# An antibody Fv against a Clostridiaceae core-binding domain

Our starting design was an antibody Fv that sat across a short loop and the flanking helices of its target, a core-binding (CB) domain-containing protein from Clostridiaceae.

Target sequence: MTKSNFKAYLKKQGQSIGKYYPKGKALGLNAINDIIMWANRVERLFDLNLDVIAQGSKETQELLKKINHSNLVSDKQKRNYSGAVRAYFEFINGHVLPSEQ

Starting design: VH: QVELVQSGAEVKKPGESLKISCKGSGYDFDKGNIGWVRQAPGKGLEWMGIINTQFDLSRYSPSFQGQVTISADKSISTAYLQWSSLKASDTAMYYCARVRIQTTDNGREYWGQGTLVTVSS VL: DIALTQPASVSGSPGQSITISCTGTSSDIGDNNYVSWYQQHPGKAPKLMIYEVSKRPSGVSNRFSGSKSGNTASLTISGLQAEDEADYYCSSRDNRLLLAVFGGGTKLTVL

Modelled complex:
């Protein structure tokens, strides 16, 4: 994970509406650090690099499925981790993750 | 104990197909990345490609893209390296290795014993 | 198809220290934290000796150390022993692409 560039991206996007936090609110530093921490935890839990996985929509969608079916992840963690993965996909690709076909 | 056991040596003719195997034990195969390495006789090591067995995602070094197929069968904890049409230049030792992408701990890597493939007329 | 450059051979006597170099570009070595070193004895699979430039896997002797300066990585073996006679390969991995290259290899002879 390209952590410093992702952090810069999240700071810039923190003025954007509705993608990661309530509409019309800027991301605080704690919220940005949490998103980075969750992305890093996903990389450790699944032994992967998000720079590789997030290049492909199908691979990213498969990762989201594995997060949601994991016995090692609580329901709150599933939402947080999935949100972080989607944010990283947008960082890498410049667009939202497409719906699964 | 983590172990990678490869299929036995092969003697083949040019144009024949071949599929060699790498069976993992002592770890959760779904949480592994299996890499394949080629070593021609008296030559150096070459990374061929890697499969993420969790996602069934293969990536190849440019020299090997389209030349081989890397696959896995999770039900029997086995990775494969396959040629549709062997060439004499495919004569080499082939190693599989379990590699970790996240390097947060001890740097453990596990290697198979190698499979010698000989391709000659 | 770009291999990292290593000397073809190095030699040393028991008890000496030797250093094996591995030179690439800034993207291969200079900025890359995923430089590794492998030892290979004849007829055996490679063994990881150093990862992330300077870290030792569990069970690897502290006689083996790694470092990097500019575009050159170095493996140093202190207190050279007969069993250190082997081929040594550097490897650089771009973690973003999961692609790696090996250096050409260095034969270490213990005199």
């Amino acid at each position: 994970m390209t952590k410093s560039n992702f952090k810069a991206y999240l700071k810039k996007q923190g003025q954007s509406i509705g993608k990661y936090y309530p509409k019309g609110k800027a991301l605080g530093l704690n919220a940005i650090n949490d998103i980075i921490m969750w992305a890093n935890r996903v990389e450790r839990l699944f032994d992967l690099n998000l720079d590789v996985i997030a290049q492909g929509s199908k691979e990213t969608q498969e990762l989201l499925k594995k997060i949601n079916h994991s016995n090692l992840v609580s329901d709150k963690q599933k939402r947080n981790y999935s949100g972080a993965v989607r944010a990283y996909f947008e960082f890498i690709n410049g667009h939202v993750l497409p719906s699964e076909q | 104990q983590v172990e990678l056991v490869q299929s036995g040596a092969e003697v083949k003719k040019p144009g024949e197909s071949l599929k060699i195997s790498c069976k993992g034990s002592g770890y959760d195969f779904d949480k592994g990345n299996i890499g394949w390495v080629r070593q021609a006789p008296g030559k150096g090591l070459e990374w061929m490609g890697i499969i993420n067995t969790q996602f069934d995602l293969s990536r190849y070094s440019p020299s090997f893209q389209g030349q081989v197929t890397i696959s896995a069968d999770k039900s029997i904890s086995t990775a494969y390296l396959q040629w549709s049409s062997l060439k004499a230049s495919d004569t080499a030792m082939y190693y599989c290795a379990r590699v970790r992408i996240q390097t947060t701990d001890n740097g453990r890597e596990y290697w198979g014993q190698g499979t010698l493939v000989t391709v000659s007329s | 198809d770009i291999a990292l450059t290593q000397p073809a051979s190095v030699s040393g006597s028991p008890g000496q220290s030797i250093t094996i170099s591995c030179t690439g570009t800034s993207s291969d070595i200079g900025d890359n934290n995923y430089v590794s070193w492998y030892q290979q004895h004849p007829g055996k699979a490679p063994k990881l000796m150093i990862y992330e430039v300077s870290k030792r896997p569990s069970g690897v002797s502290n006689r083996f150390s790694g470092s990097k300066s500019g575009n050159t990585a170095s493996l140093t073996i202190s207190g050279l022993q007969a069993e250190d006679e082997a081929d040594y390969y550097c490897s650089s991995r771009d973690n973003r692409l999961l692609l790696a290259v090996f250096g050409g290899g260095t034969k270490l002879t213990v005199l």

Numbering runs sequentially along each chain, without an antibody numbering scheme. Every structure here was predicted, and every outcome was computed from those models rather than measured.

Let's begin at the target's loop, Asp47, Leu48 and Asn49. Heavy-chain Ile101 in CDR-H3 lay along it, while heavy-chain Asn33 and Gln102 formed hydrogen bonds to it. In CDR-H2, heavy-chain Gln54 met target Phe46 and Lys66, and heavy-chain Phe55 rested against target Leu48, Glu62, Leu63 and Lys66. Heavy-chain Arg59 and light-chain Leu98 both leaned on target Val52.

Each step was made on the best design so far, the current lead, and compared with it.

## 1. Heavy-chain Q54E and light-chain N95Y

The first step paired heavy-chain Q54E with light-chain N95Y, and it ranked lower than the start. Heavy-chain Gln54 had hydrogen-bonded to the backbone of target Phe46, while light-chain Asn95, in CDR-L3, only grazed target Asn49. The variant could not be placed reliably on the target. Glutamate lacks glutamine's hydrogen-bond donor, which may have mattered, but either mutation could have been responsible.

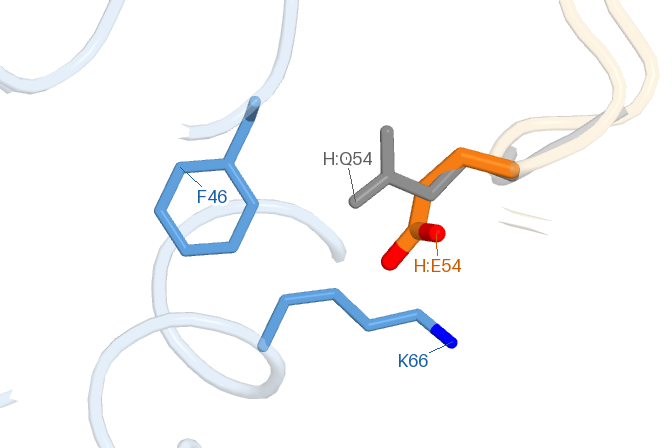
Heavy-chain Q54E beside target Phe46 and Lys66, with the old side chain gray, the new one orange and target residues blue. The close-ups each come from a single predicted structure, whose polar contacts are dashed; the text follows the consensus of the predictions, so the two can differ.

## 2. Heavy-chain I101V

Heavy-chain I101V ranked lower. The isoleucine had covered target Asp47, Leu48 and Asn49, with its backbone hydrogen-bonded to Asp47. With valine, the prediction gave no dependable arrangement. Valine has the same branching but is a carbon shorter, so isoleucine's extra reach probably helped it fit against the loop.

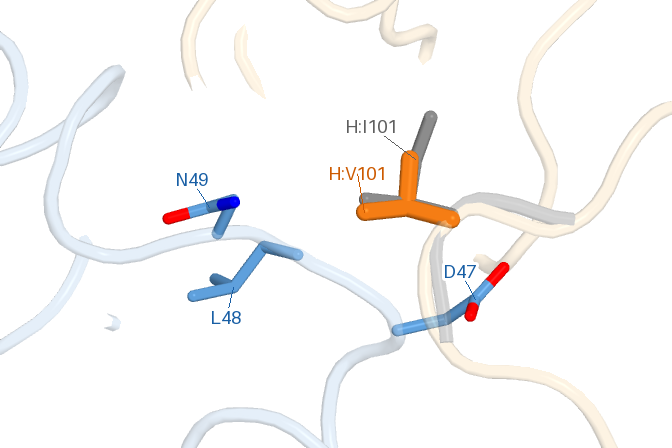
Heavy-chain I101V with target Asp47, Leu48 and Asn49.

## 3. Light-chain L97P

With light-chain L97P, the design ranked lower. This CDR-L3 leucine had made no consistent contact, yet the complex became uncertain without it. Proline restricts the backbone and removes an amide hydrogen, so it may have distorted the loop that held light-chain Leu98 against target Val52.

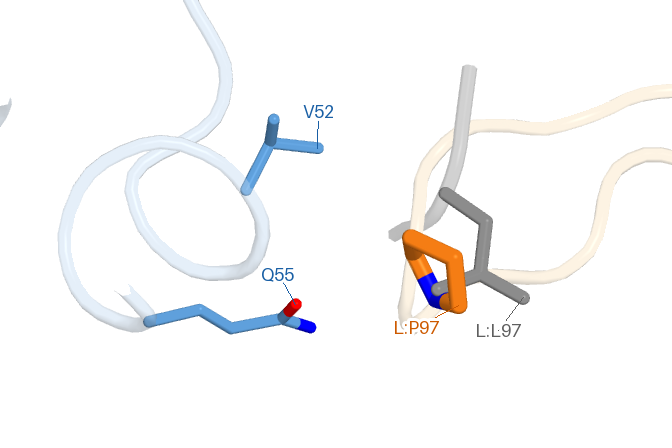
Light-chain L97P with target Val52 and Gln55.

## 4. Heavy-chain R100N and light-chain N95Y

Next came heavy-chain R100N with light-chain N95Y, a pair that ranked lower. Heavy-chain Arg100 in CDR-H3 had only brushed target Asp47, as light-chain Asn95 had target Asn49, and the variant's position was unresolved. Removing a positive charge near an aspartate could have been costly, although this step did not separate that from the added tyrosine.

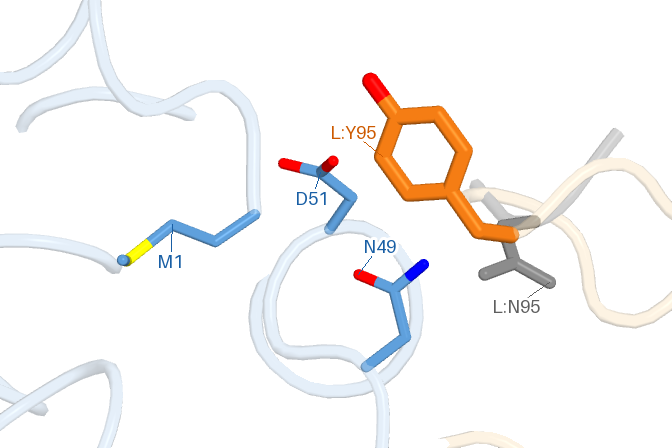
Light-chain N95Y with target Met1, Asn49 and Asp51.

## 5. Heavy-chain Q102Y and light-chain N95Y

Combining heavy-chain Q102Y with light-chain N95Y gave a lower rank. Heavy-chain Gln102 had lain against target Glu43 and Arg44, hydrogen-bonding through its backbone to target Asp47 and through its side chain to the backbone of target Leu48. No trustworthy model of the new contacts emerged. A rigid ring would probably struggle to reproduce glutamine's bond. Notice, though, that light-chain N95Y was shared by steps 1, 4 and 5, and could have contributed to each loss.

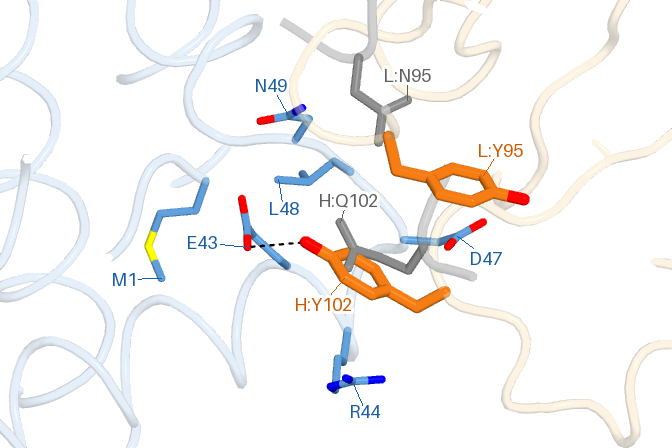
Heavy-chain Q102Y and light-chain N95Y with target Met1, Glu43, Arg44, Asp47, Leu48 and Asn49.

## 6. Heavy-chain N52D and light-chain R96Y

Heavy-chain N52D together with light-chain R96Y ranked lower, leaving the start as the current lead. Heavy-chain Asn52 in CDR-H2 had just reached target Asp47, and light-chain Arg96 in CDR-L3 had no regular partner on the target. The variant could not be positioned with confidence. Repulsion between the new aspartate and target Asp47 was a plausible cause, but the light-chain mutation could not be excluded.

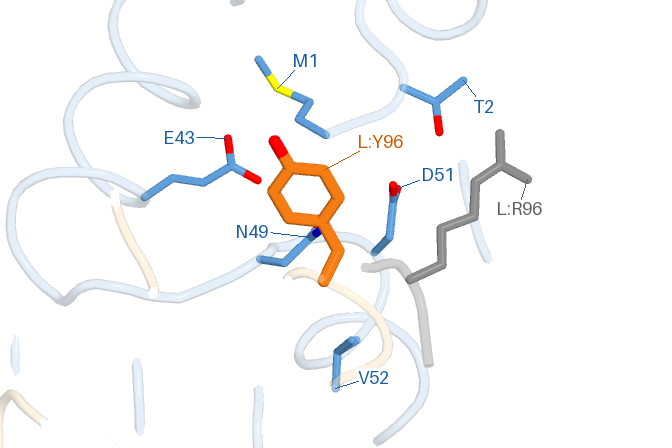
Light-chain R96Y, with the variant laid onto the earlier design's pose, alongside target Met1, Thr2, Glu43, Asn49, Asp51 and Val52.

## 7. Heavy-chain V99I/T103N

Heavy-chain V99I/T103N ranked higher, and both CDR-H3 mutations were carried forward. Heavy-chain Ile99 skimmed target Asp47 just as valine had, and neither threonine nor asparagine at heavy-chain position 103 held a lasting contact. Elsewhere, heavy-chain Arg59 eased away from target Val52. These contacts did not explain the gain. An effect on loop shape was possible, from either mutation or both.

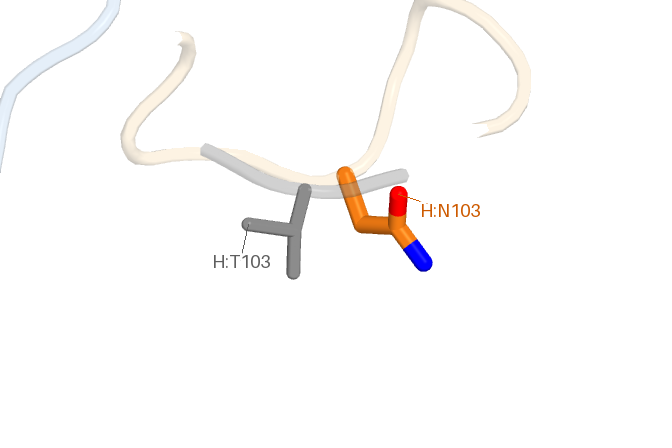
Heavy-chain T103N, with no target residue close enough to be drawn.

## 8. Heavy-chain I101D

Heavy-chain I101D ranked far lower than the current lead. The isoleucine had rested on target Asp47 and Leu48 and kept its backbone hydrogen bond to Asp47, whereas aspartate left no convincing complex. It probably did double harm, removing nonpolar surface and putting a negative charge beside another. Together with the valine result, this suggested that both size and hydrophobicity mattered here.

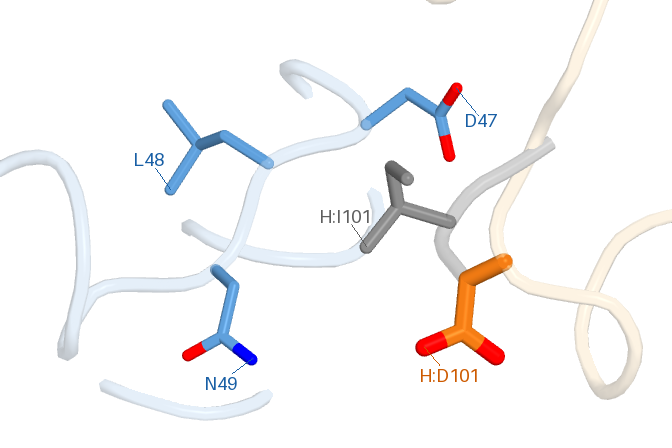
Heavy-chain I101D, with the variant overlaid on the earlier design's pose, beside target Asp47, Leu48 and Asn49.

## 9. Heavy-chain N33K

After heavy-chain N33K, the design ranked far lower. In the current lead, this CDR-H1 asparagine hydrogen-bonded to both the backbone and the side chain of target Asp47. With lysine, the Fv's placement became doubtful. You might expect lysine to suit an aspartate, but it was probably too long to replace a compact amide making such directional bonds.

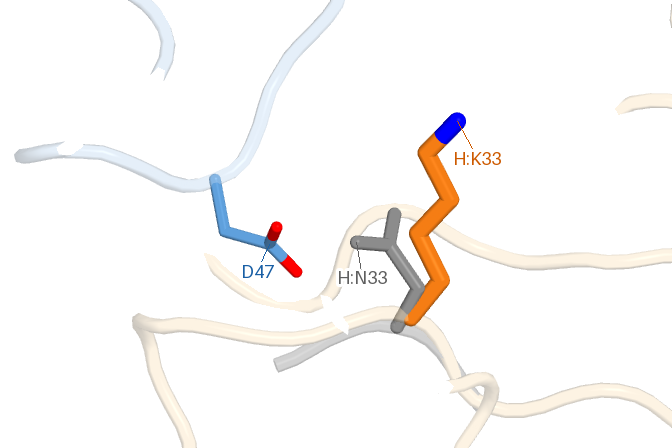
Heavy-chain N33K, with the variant superimposed on the earlier design's pose, beside target Asp47.

## 10. Heavy-chain R59F

The variant carrying heavy-chain R59F ranked lower. By now this CDR-H2 arginine made only glancing contact with target Val52 and Gln55, and the phenylalanine version yielded no reliable geometry. A rigid, nonpolar ring may have suited this spot less well than a flexible, polar side chain, although such faint contacts offered little evidence.

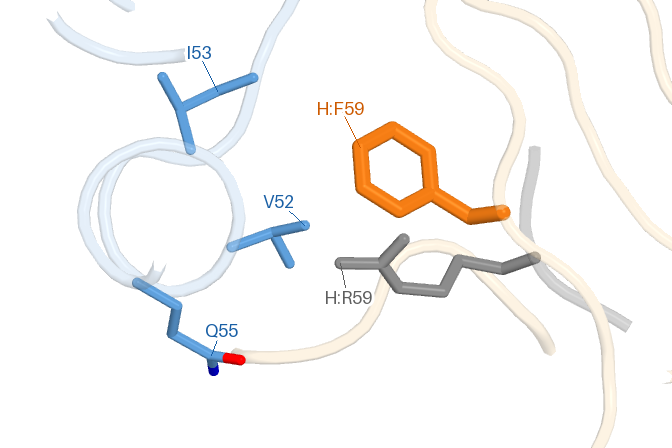
Heavy-chain R59F with target Val52, Ile53 and Gln55.

## 11. Heavy-chain D30S and light-chain N95T

Heavy-chain D30S with light-chain N95T ranked about the same, and neither was kept. At heavy-chain position 30 in CDR-H1, neither aspartate nor serine engaged the target consistently. Light-chain Asn95 now hydrogen-bonded through its backbone to target Asn49, and threonine preserved that bond. A main-chain contact can survive a modest side-chain change, which may explain the tolerance.

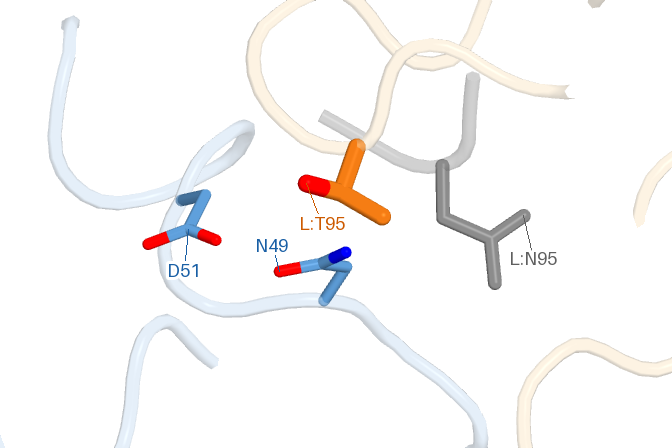
Light-chain N95T with target Asn49 and Asp51.

## 12. Light-chain D28N

Light-chain D28N ranked far lower. This CDR-L1 aspartate had no persistent contact with the target, yet its neutral counterpart left the complex poorly defined. The interface offered no explanation. Perhaps the carboxylate helped organize the light-chain loops, but that remained a guess.

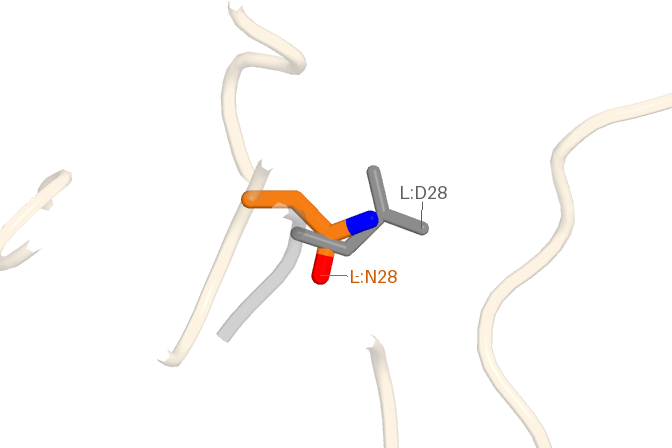
Light-chain D28N, with the variant laid onto the earlier design's pose and no target residue near enough to be drawn.

## 13. Heavy-chain N52Y

Heavy-chain N52Y ranked far higher and became the current lead. Asparagine had scarcely reached target Asp47 and Leu48, but tyrosine settled against target Leu48, Val52 and Ile53. Those side chains form a hydrophobic patch, and covering it with a broad aromatic ring probably accounted for the gain. That reading also fitted step 6, since a short, charged aspartate could offer no such cover.

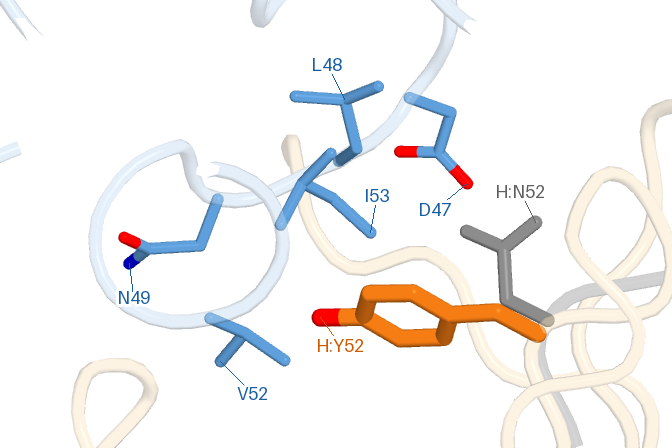
Heavy-chain N52Y with target Asp47, Leu48, Asn49, Val52 and Ile53.

## 14. Light-chain R93Y

With light-chain R93Y, the design ranked higher, and the mutation was kept. The CDR-L3 arginine had made no stable contact, whereas tyrosine hydrogen-bonded to target Asn49, whose amide is a natural partner for a hydroxyl. The surroundings shifted too. Light-chain Leu98 gained contact with target Asp51, and heavy-chain framework Lys74 no longer sat near the like charge of target Lys66, although light-chain Asn95 lost its backbone bond to target Asn49. The benefit may have come from both the new bond and this adjustment.

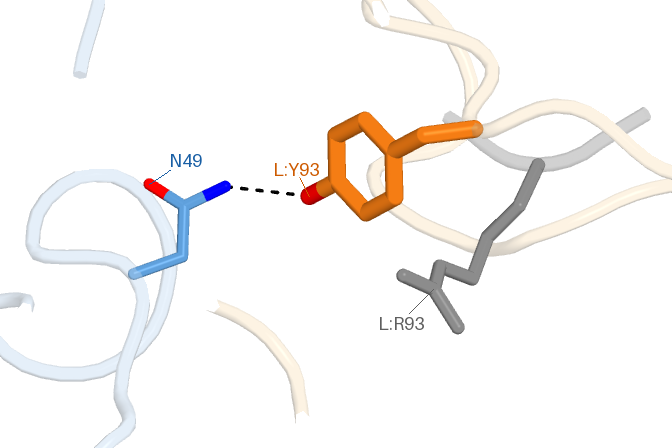
Light-chain R93Y with target Asn49.

## 15. Heavy-chain R59Q

Heavy-chain R59Q left the ranking essentially unchanged and was not carried forward. In the current lead, the arginine was back against target Val52, and glutamine made the same contact. The positive charge therefore seemed dispensable. Flexibility and polarity may have been what phenylalanine lacked in step 10, though that mutation was made on an earlier lead.

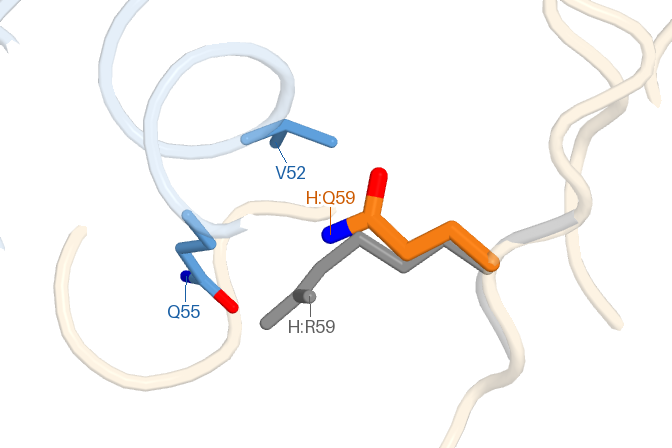
Heavy-chain R59Q with target Val52 and Gln55.

## The overall best design

The best design came from step 14, carrying heavy-chain N52Y/V99I/T103N and light-chain R93Y. It ranked far higher than the start, and its interface was predicted with moderate confidence.

Final design: VH: QVELVQSGAEVKKPGESLKISCKGSGYDFDKGNIGWVRQAPGKGLEWMGIIYTQFDLSRYSPSFQGQVTISADKSISTAYLQWSSLKASDTAMYYCARIRIQNTDNGREYWGQGTLVTVSS VL: DIALTQPASVSGSPGQSITISCTGTSSDIGDNNYVSWYQQHPGKAPKLMIYEVSKRPSGVSNRFSGSKSGNTASLTISGLQAEDEADYYCSSYDNRLLLAVFGGGTKLTVL

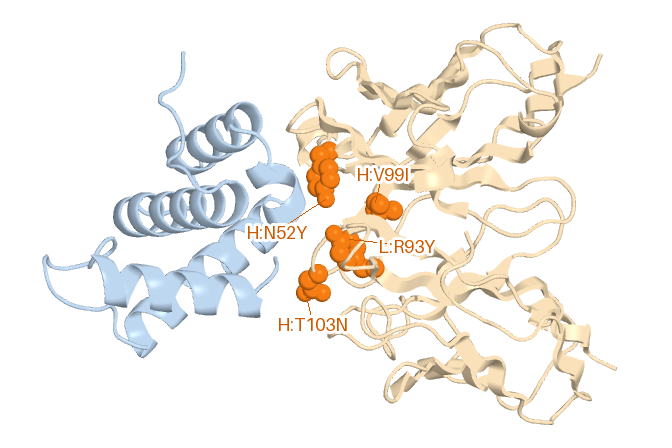
The whole final complex, with the target pale blue, the binder pale orange and the side chains that differ from the start as orange spheres.

## What this target wants from a binder

So what should we take away? The predictions favored a close fit around target Asp47 and its loop. That meant a compact amide at heavy-chain Asn33 and a full-sized hydrophobic side chain at heavy-chain Ile101. Heavy-chain Gln54 and Gln102 hydrogen-bonded to the target's backbone, and in the final model heavy-chain Arg100 and Asp30 formed salt bridges with target Asp47 and Lys66, respectively. These last four positions were never mutated alone, so their individual value was less certain.

Beside the loop, the predictions favored aromatic cover for target Leu48, Val52 and Ile53. Heavy-chain Tyr52 gave the largest gain, sharing that surface with heavy-chain Phe55, which was never varied. Light-chain Tyr93 supplied a hydrogen bond to target Asn49, and light-chain Leu98 added nonpolar contact with target Val52. Heavy-chain position 59 accepted arginine or glutamine, and light-chain position 95 appeared to accept asparagine or threonine.

The predictions argued against a smaller or acidic residue at heavy-chain position 101, lysine at heavy-chain position 33 and phenylalanine at heavy-chain position 59. Tyrosine at light-chain position 95 and aspartate at heavy-chain position 52 were suspect, though tried only in pairs. Finally, the predictions favored keeping light-chain Asp28 and Leu97, a reminder that a residue with little direct contact can still be costly to change.